The starting design is a helical minibinder of 67 residues, modelled with its first two helices lying against the target, a thiol:disulfide interchange protein from Bacteroidota. All structures and effects described here come from computation, not from experiment.

Target: MKRIITLALLITSSVFTFAQDETKVKLPDISLRNLYGETINIQDYGKNDKITILSFWATWCTHCKKELTNINEIYEDWVDEFGVELIAISIDNARNAAKVKPFSDGLGLEFEVLLDSNEELKRAMNVTNIPFTYIIDKSGNIVYKHQGYAEGDEYEIEDKLVELNK

Starting design: DKEEVRDFIEMARAKLAEYEAQGKLFFYQVEDMLEYAMEEAEEEGDPELLAEVRELVERYKAIAAAQ

The predicted pose of the binder on its target:
């Protein structure tokens, strides 16, 4: 009878902790005014139980206008399905800030519009060129960014909203 | 007014200089700025403003041709 000595090999398995290793970027502590003079702190969008789209634009930006008007046609569906809000951040300077409201009204934009007339938010969020889009999840994390606009890019945003809504 | 248009032209000039330093066009922002500046300069009817915008348009074209 052969005695089998079972040598227990202690295999030290490295426990791969698949932590979410994303460095979560927080919204800056910056307050802007809306078109009615109300003060809005940008950090509040990470705390309101909504998915938030930040869209940087200006009244002189043809590609921004094209993007926002295309989104505006489907925006009610996005609100109804995803509970999203779009916040349009105008970088029109102080001389042009008075044009932003009548311009937005003329386009029929349904969005909240905030004035970043000194570009403080634009700089704090590293927006170098417009159009520029951020999506912020319900926890206040930036989970999507896109620089520029080509026809149909709004459906890439929609695909992200579908993903976040799961 | 003329001062508003000139201020905007200077904003466009600064942005164009950023693109020139990088040697490429990234996005259509400068194109949109120059289109707007041209429309505003034409509306003012000011030959000096038009000449300034045309100068910037030629610099923009130089970057585009180098792409």
């Amino acid at each position: 009878m052969k005695r089998i000595i079972t040598l227990a090999l202690l295999i030290t398995s490295s426990v791969f902790t698949f932590a979410q290793d994303e460095t979560k970027v927080k919204l800056p502590d910056i307050s802007l005014r809306n078109l009615y003079g109300e003060t809005i702190n940008i950090q509040d969008y990470g705390k309101n139980d909504k998915i938030t789209i930040l869209s940087f634009w200006a009244t002189w930006c043809t590609h921004c206008k094209k993007e926002l008007t295309n989104i505006n046609e489907i925006y009610e569906d996005w609100v109804d399905e995803f509970g999203v809000e779009l916040i349009a951040i105008s970088i029109d300077n102080a001389r042009n800030a008075a044009k932003v409201k009548p311009f937005s009204d003329g386009l029929g934009l349904e969005f909240e519009v905030l004035l970043d007339s000194n570009e403080e938010l634009k700089r704090a969020m590293n927006v170098t060129n417009i159009p520029f889009t951020y999506i912020i999840d319900k926890s206040g994390n930036i989970v999507y960014k896109h620089q520029g606009y080509a026809e149909g890019d709004e459906y890439e945003i929609e695909d992200k909203l579908v993903e976040l809504n799961k | 007014d003329k001062e508003e248009v000139r201020d905007f032209i200077e904003m466009a000039r600064a942005k164009l200089a950023e693109y020139e330093a990088q040697g490429k066009l990234f996005f259509y922002q400068v194109e949109d700025m120059l289109e707007y500046a041209m429309e505003e300069a034409e509306e003012e009817g000011d030959p000096e403003l038009l000449a300034e915008v045309r100068e910037l348009v030629e610099r923009y074209k130089a970057i585009a041709a180098a792409q």

The binder's F8, Q29, M33 and Y36 gather around target W60, while its D32 hydrogen-bonds to the backbone of target T62 and H63 and to the H63 side chain. Binder Q29 bonds to the backbone of target I130, and binder K15, Y19 and F27 meet target N129. The acidic start of helix 1 faces target R95.

The first mutant, F27Q+E55L, is a poorer predicted binder. In helix 2, F27 lies against target N129 and Q147, and glutamine keeps neither contact. Binder Y19 also loses its hydrogen bond to N129. Position 55, in helix 3, is off the interface, so the lost ring is the likelier cause.

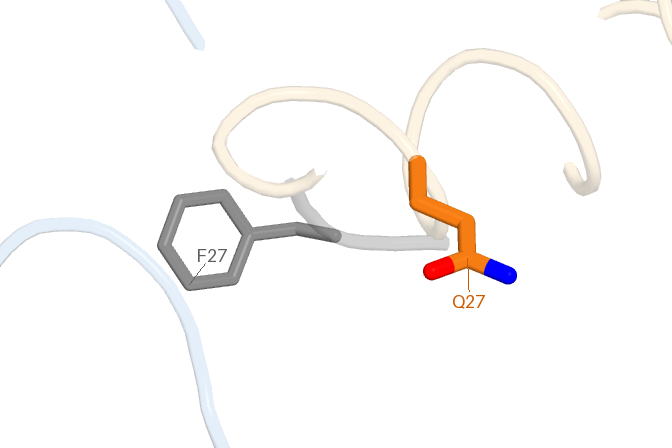
F27Q, with no target residue near enough to draw and the old binder overlaid on the new pose; close-ups show old side chains in gray, new ones in orange and target residues in blue. These views use one predicted model apiece and draw its polar contacts as dashes; the discussion ignores those that don't recur across predictions.

With E4M+M33E+E35M, predicted affinity falls sharply. Originally E4 rests on target R95, M33 covers W60 and E35 grazes T62. The mutant has no reliable pose to inspect, but a charge beside the tryptophan and a lost acid beside the arginine are both plausible costs.

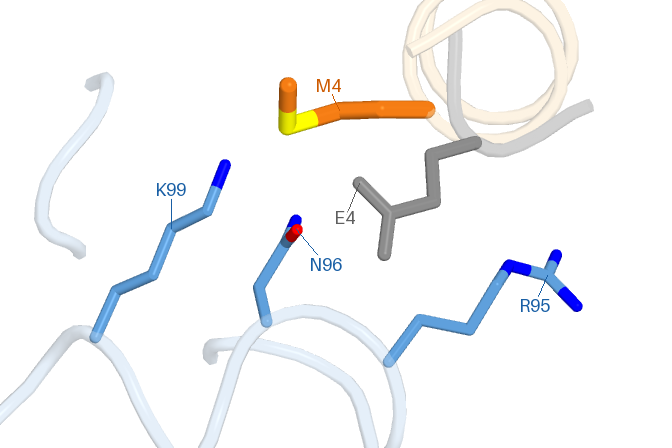
E4M with target R95, N96 and K99.

K15H+F27Q is predicted to weaken binding. From helix 1, K15 hydrogen-bonds to target N129 and the T128 backbone, despite the like charge of target K122 nearby. The shorter histidine makes neither bond, and the contacts of F27 and the Y19 bond vanish too, loosening this side of the interface.

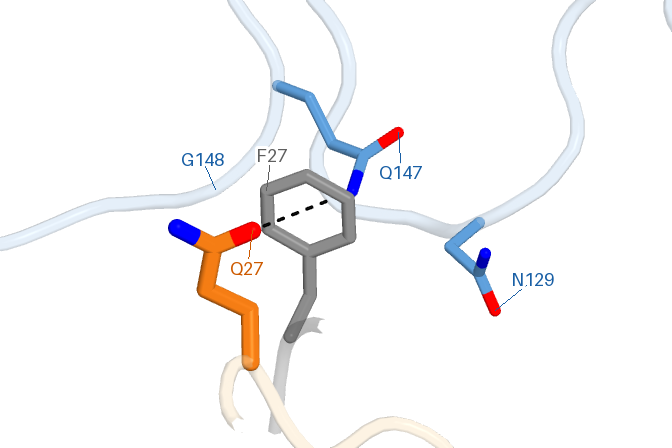
F27Q with target N129, Q147 and G148.

E35Q+Y36F comes out behind in the prediction. Phenylalanine still lies on target W60, but position 35 loses its light touch on T62, and binder D32 no longer nestles against H63. These small differences leave open whether the missing charge or the missing hydroxyl matters.

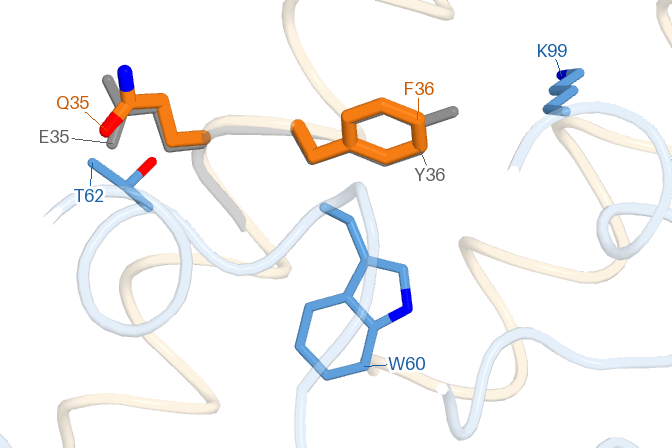
Y36F and E35Q with target W60, T62 and K99.

K15L+Y28L is computed to be strongly unfavorable. In helix 2, L28 extends the tyrosine's contact with target H63 to G148 and Y149. Leucine at 15, however, cannot form the lysine's hydrogen bonds, and the broader contact at 28 apparently does not compensate.

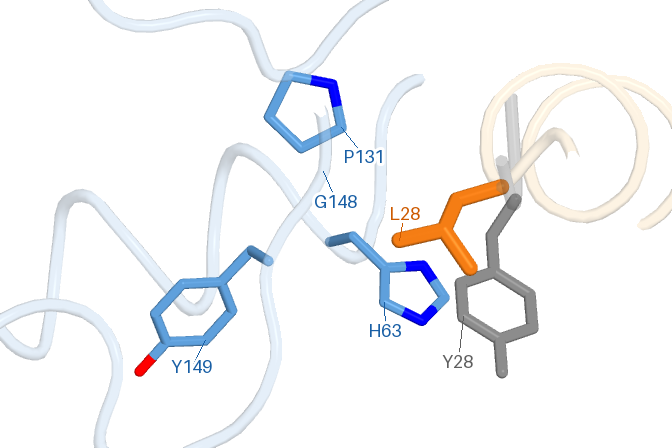
Y28L with target H63, P131, G148 and Y149.

Predicted affinity falls with K15Q+F27E. Q15 only brushes target N129, and E27 gives up the ring's contacts with N129 and Q147. Binder F26 settles against N129, but seems an inadequate substitute.

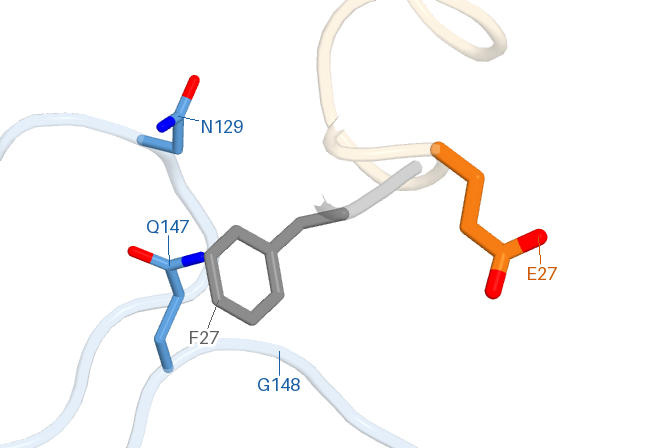
F27E with target N129, Q147 and G148.

F27Q+Q29M is a poorer predicted binder than the start. Methionine keeps contact with target W60 and I130 and adds N129, but lacks the amide that bonds to the I130 backbone. The F27 contacts disappear, as do the bonds from binder K15 and Y19 to N129, although binder L25 and F26 now engage that residue.

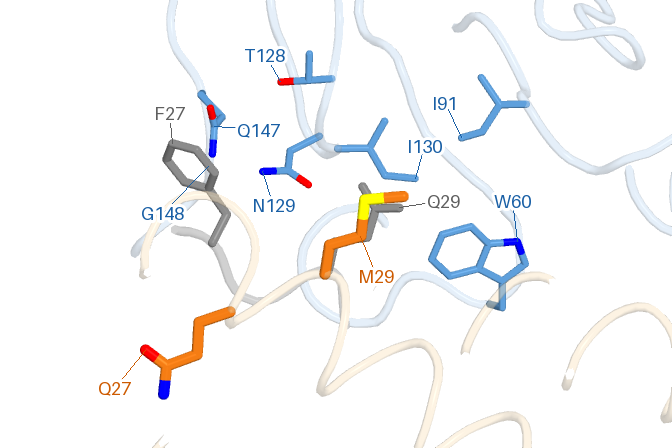
Q29M and F27Q with target W60, I91, T128, N129, I130, Q147 and G148.

Y28N+Q29E+A51R is predicted to strengthen binding and becomes the best design so far. Where tyrosine simply leans on target H63, N28 hydrogen-bonds to it and to the Y149 backbone, while touching P131 and G148. E29 lies against target W60, N129 and I130, and R51 in helix 3 makes no contact. Binder F26 takes over Q147 from F27 and also meets N129, which loses its Y19 bond. The asparagine's new bonds are an attractive explanation, though its effect is not isolated.

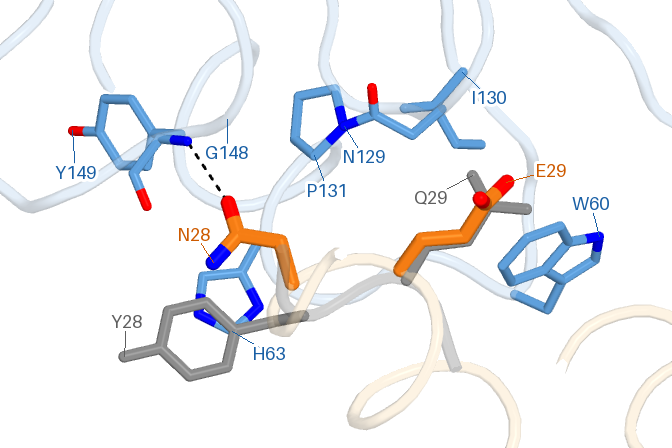
Q29E and Y28N with target W60, H63, N129, I130, P131, G148 and Y149.

On this background, predicted affinity rises with M11R+F26G, and both mutations are kept. In helix 1, R11 skims target N93 and E119 as well as the W60 that methionine grazes. In the loop, glycine gives up most of the F26 contact with target N129 and Q147. Glycine may ease the turn, and arginine may favor the acidic E119, but the contacts do not explain the gain.

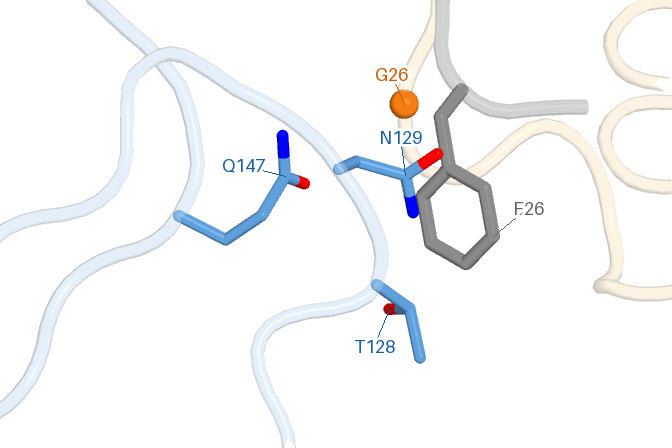
F26G with target T128, N129 and Q147.

L25F+E29R comes out far behind the best design so far. In that design, E29 sits between target W60 and I130 and bonds to the I130 backbone. The mutant docks elsewhere, with R29 forming salt bridges to target D77 and E158, and F25 leaving the vicinity of N129 for D159 and V162. A long, positive side chain probably fits the original site badly.

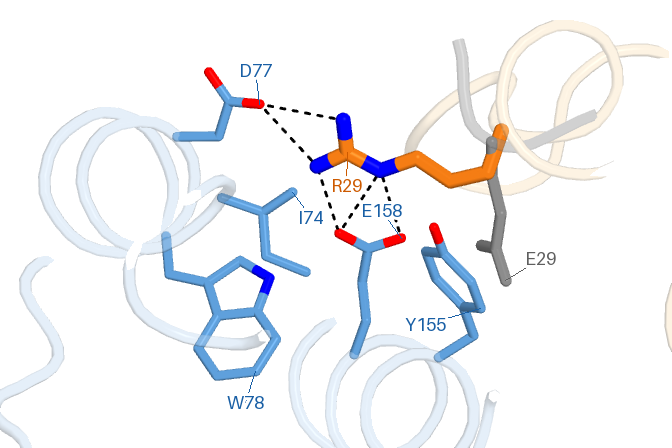
E29R with target I74, D77, W78, Y155 and E158, the old binder overlaid on the new pose.

K15Q+N28M+E29Q is computed to be unfavorable. The pose shifts, and Q29 preserves the bond to target I130, but Q15 bonds only to N129, losing T128. M28 fills the space by target H63 and P131 without either of the asparagine's hydrogen bonds, suggesting that filling it is not enough.

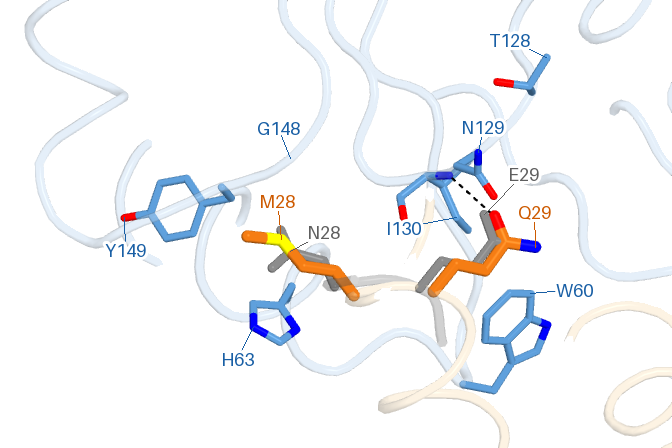
N28M and E29Q with target W60, H63, T128, N129, I130, G148 and Y149.

F8L+N28Y+E35Q is predicted to weaken binding greatly. L8 in helix 1 still touches target W60, and Q35 still grazes T62. The restored tyrosine, however, contacts only H63, forfeiting both hydrogen bonds and the P131 contact as the binder shifts. This again points to position 28, though losing the ring at 8 may contribute.

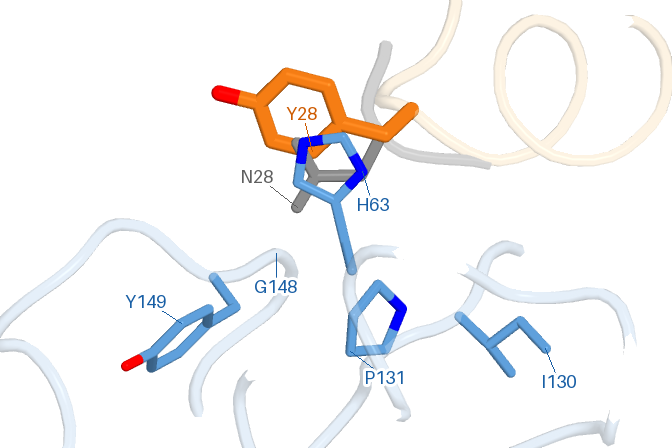
N28Y with target H63, I130, P131, G148 and Y149.

For R11Y+G26Y, predicted affinity falls steeply. Y11 remains marginal to the interface, while Y26 restores ring contact with target N129 and Q147. The pose moves and binder K15 loses its bonds to T128 and N129, so the added bulk may come at the expense of polar contacts.

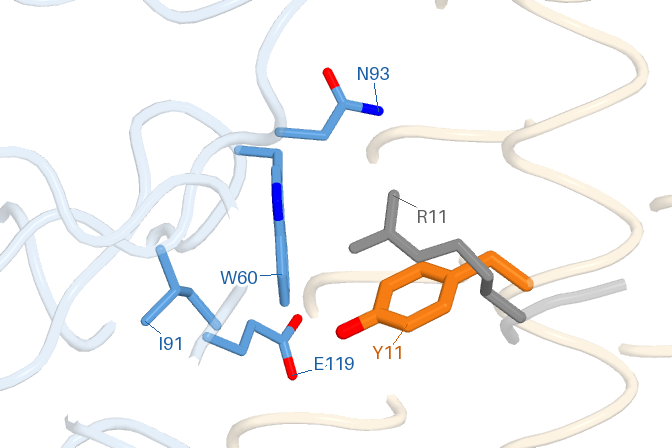
R11Y with target W60, I91, N93 and E119.

E31Q+Y36V is a much poorer predicted binder. Position 31 in helix 2 just reaches target H63 either way, and V36 still touches W60. The contacts reveal little, but valine offers less surface than tyrosine and, being β-branched, suits a helix less well.

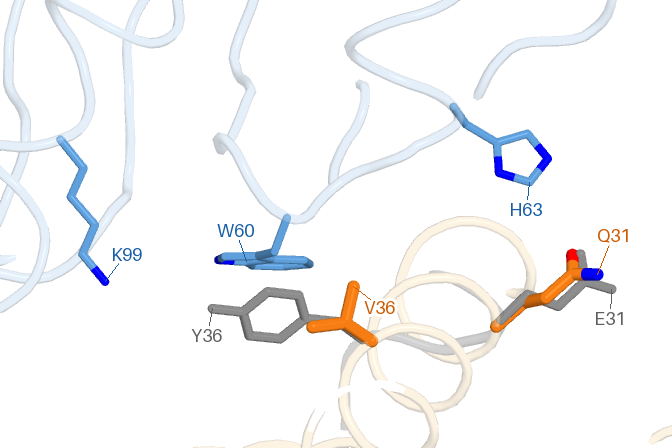
Y36V and E31Q with target W60, H63 and K99.

Q22H+F27Q comes out ahead in the prediction and becomes the best design so far. Histidine in the loop drops the Q22 hydrogen bond to target N129, and position 27 has no lasting contact before or after, so the contacts leave the gain unexplained. Context may matter: the earlier mutants containing F27Q remove a ring that touches the target, whereas here it is already disengaged.

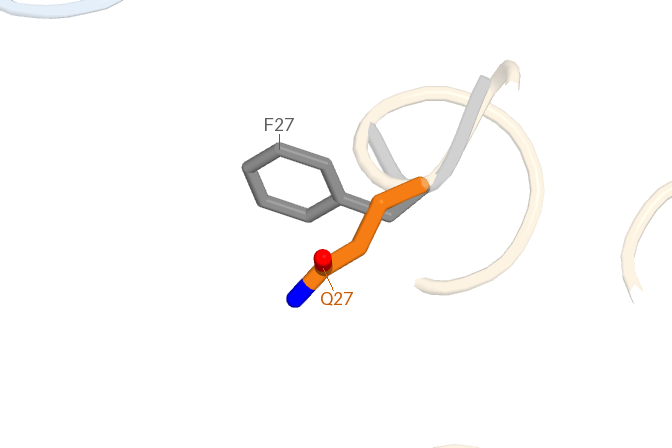
F27Q, with no target residue near enough to draw.

E29I+Y36F is computed to be highly unfavorable. Isoleucine keeps target W60 but loses I130 and its backbone bond. As the pose shifts, binder N28 loses its bond to the Y149 backbone and D32 its bond to the H63 backbone. F36 adds target N96 to its W60 contact and helix 1 gains contacts, apparently too little to offset the disruption along helix 2.

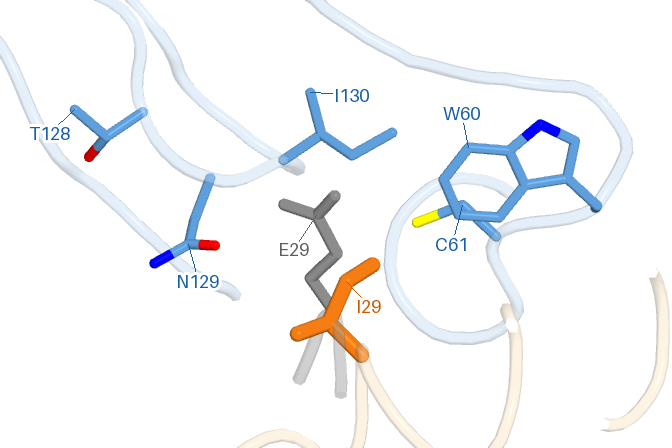
E29I with target W60, C61, T128, N129 and I130.

R11K+N28P is predicted to weaken binding markedly. K11 only brushes target N93, a small change from arginine. P28 keeps contact with H63 but loses P131 and both hydrogen bonds, which is the more likely source of the loss.

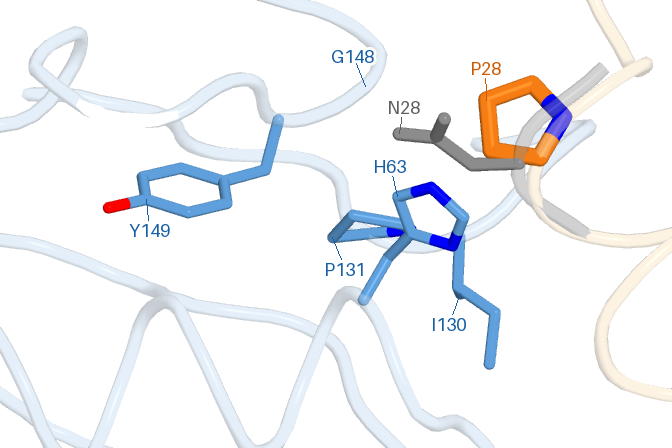
N28P with target H63, I130, P131, G148 and Y149.

The best design overall carries M11R+Q22H+F26G+F27Q+Y28N+Q29E+A51R. It is a far better predicted binder than the start, and its interface is modelled with confidence.

Final design: DKEEVRDFIERARAKLAEYEAHGKLGQNEVEDMLEYAMEEAEEEGDPELLREVRELVERYKAIAAAQ

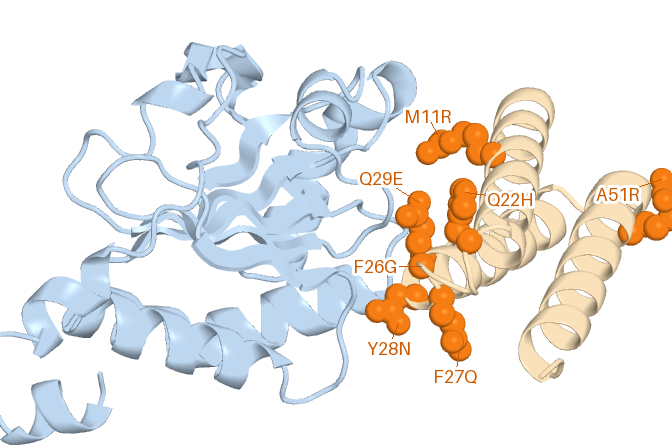
The final complex, with the target in pale blue, the binder in pale orange and side chains that differ from the start as orange spheres.

The predictions favor a binder that combines nonpolar cover for target W60 with hydrogen bonds to the exposed backbone around it. Binder F8, M33 and Y36 supply the cover. The bonds come from a compact amide at 28 (to target H63 and Y149), glutamate or glutamine at 29 (to I130), aspartate at 32 (to T62 and H63) and a long donor, lysine, at 15 (to T128 and N129). Acidic D1 and E4 complement target R95.

The predictions disfavor nonpolar or aromatic replacements for N28, nonpolar or positive residues at 29, shorter side chains at 15, and smaller or charged residues over W60. Rings at 26 and 27 appear dispensable in the final setting. Because every mutant combines mutations, these preferences are inferences, firmest where several mutants agree.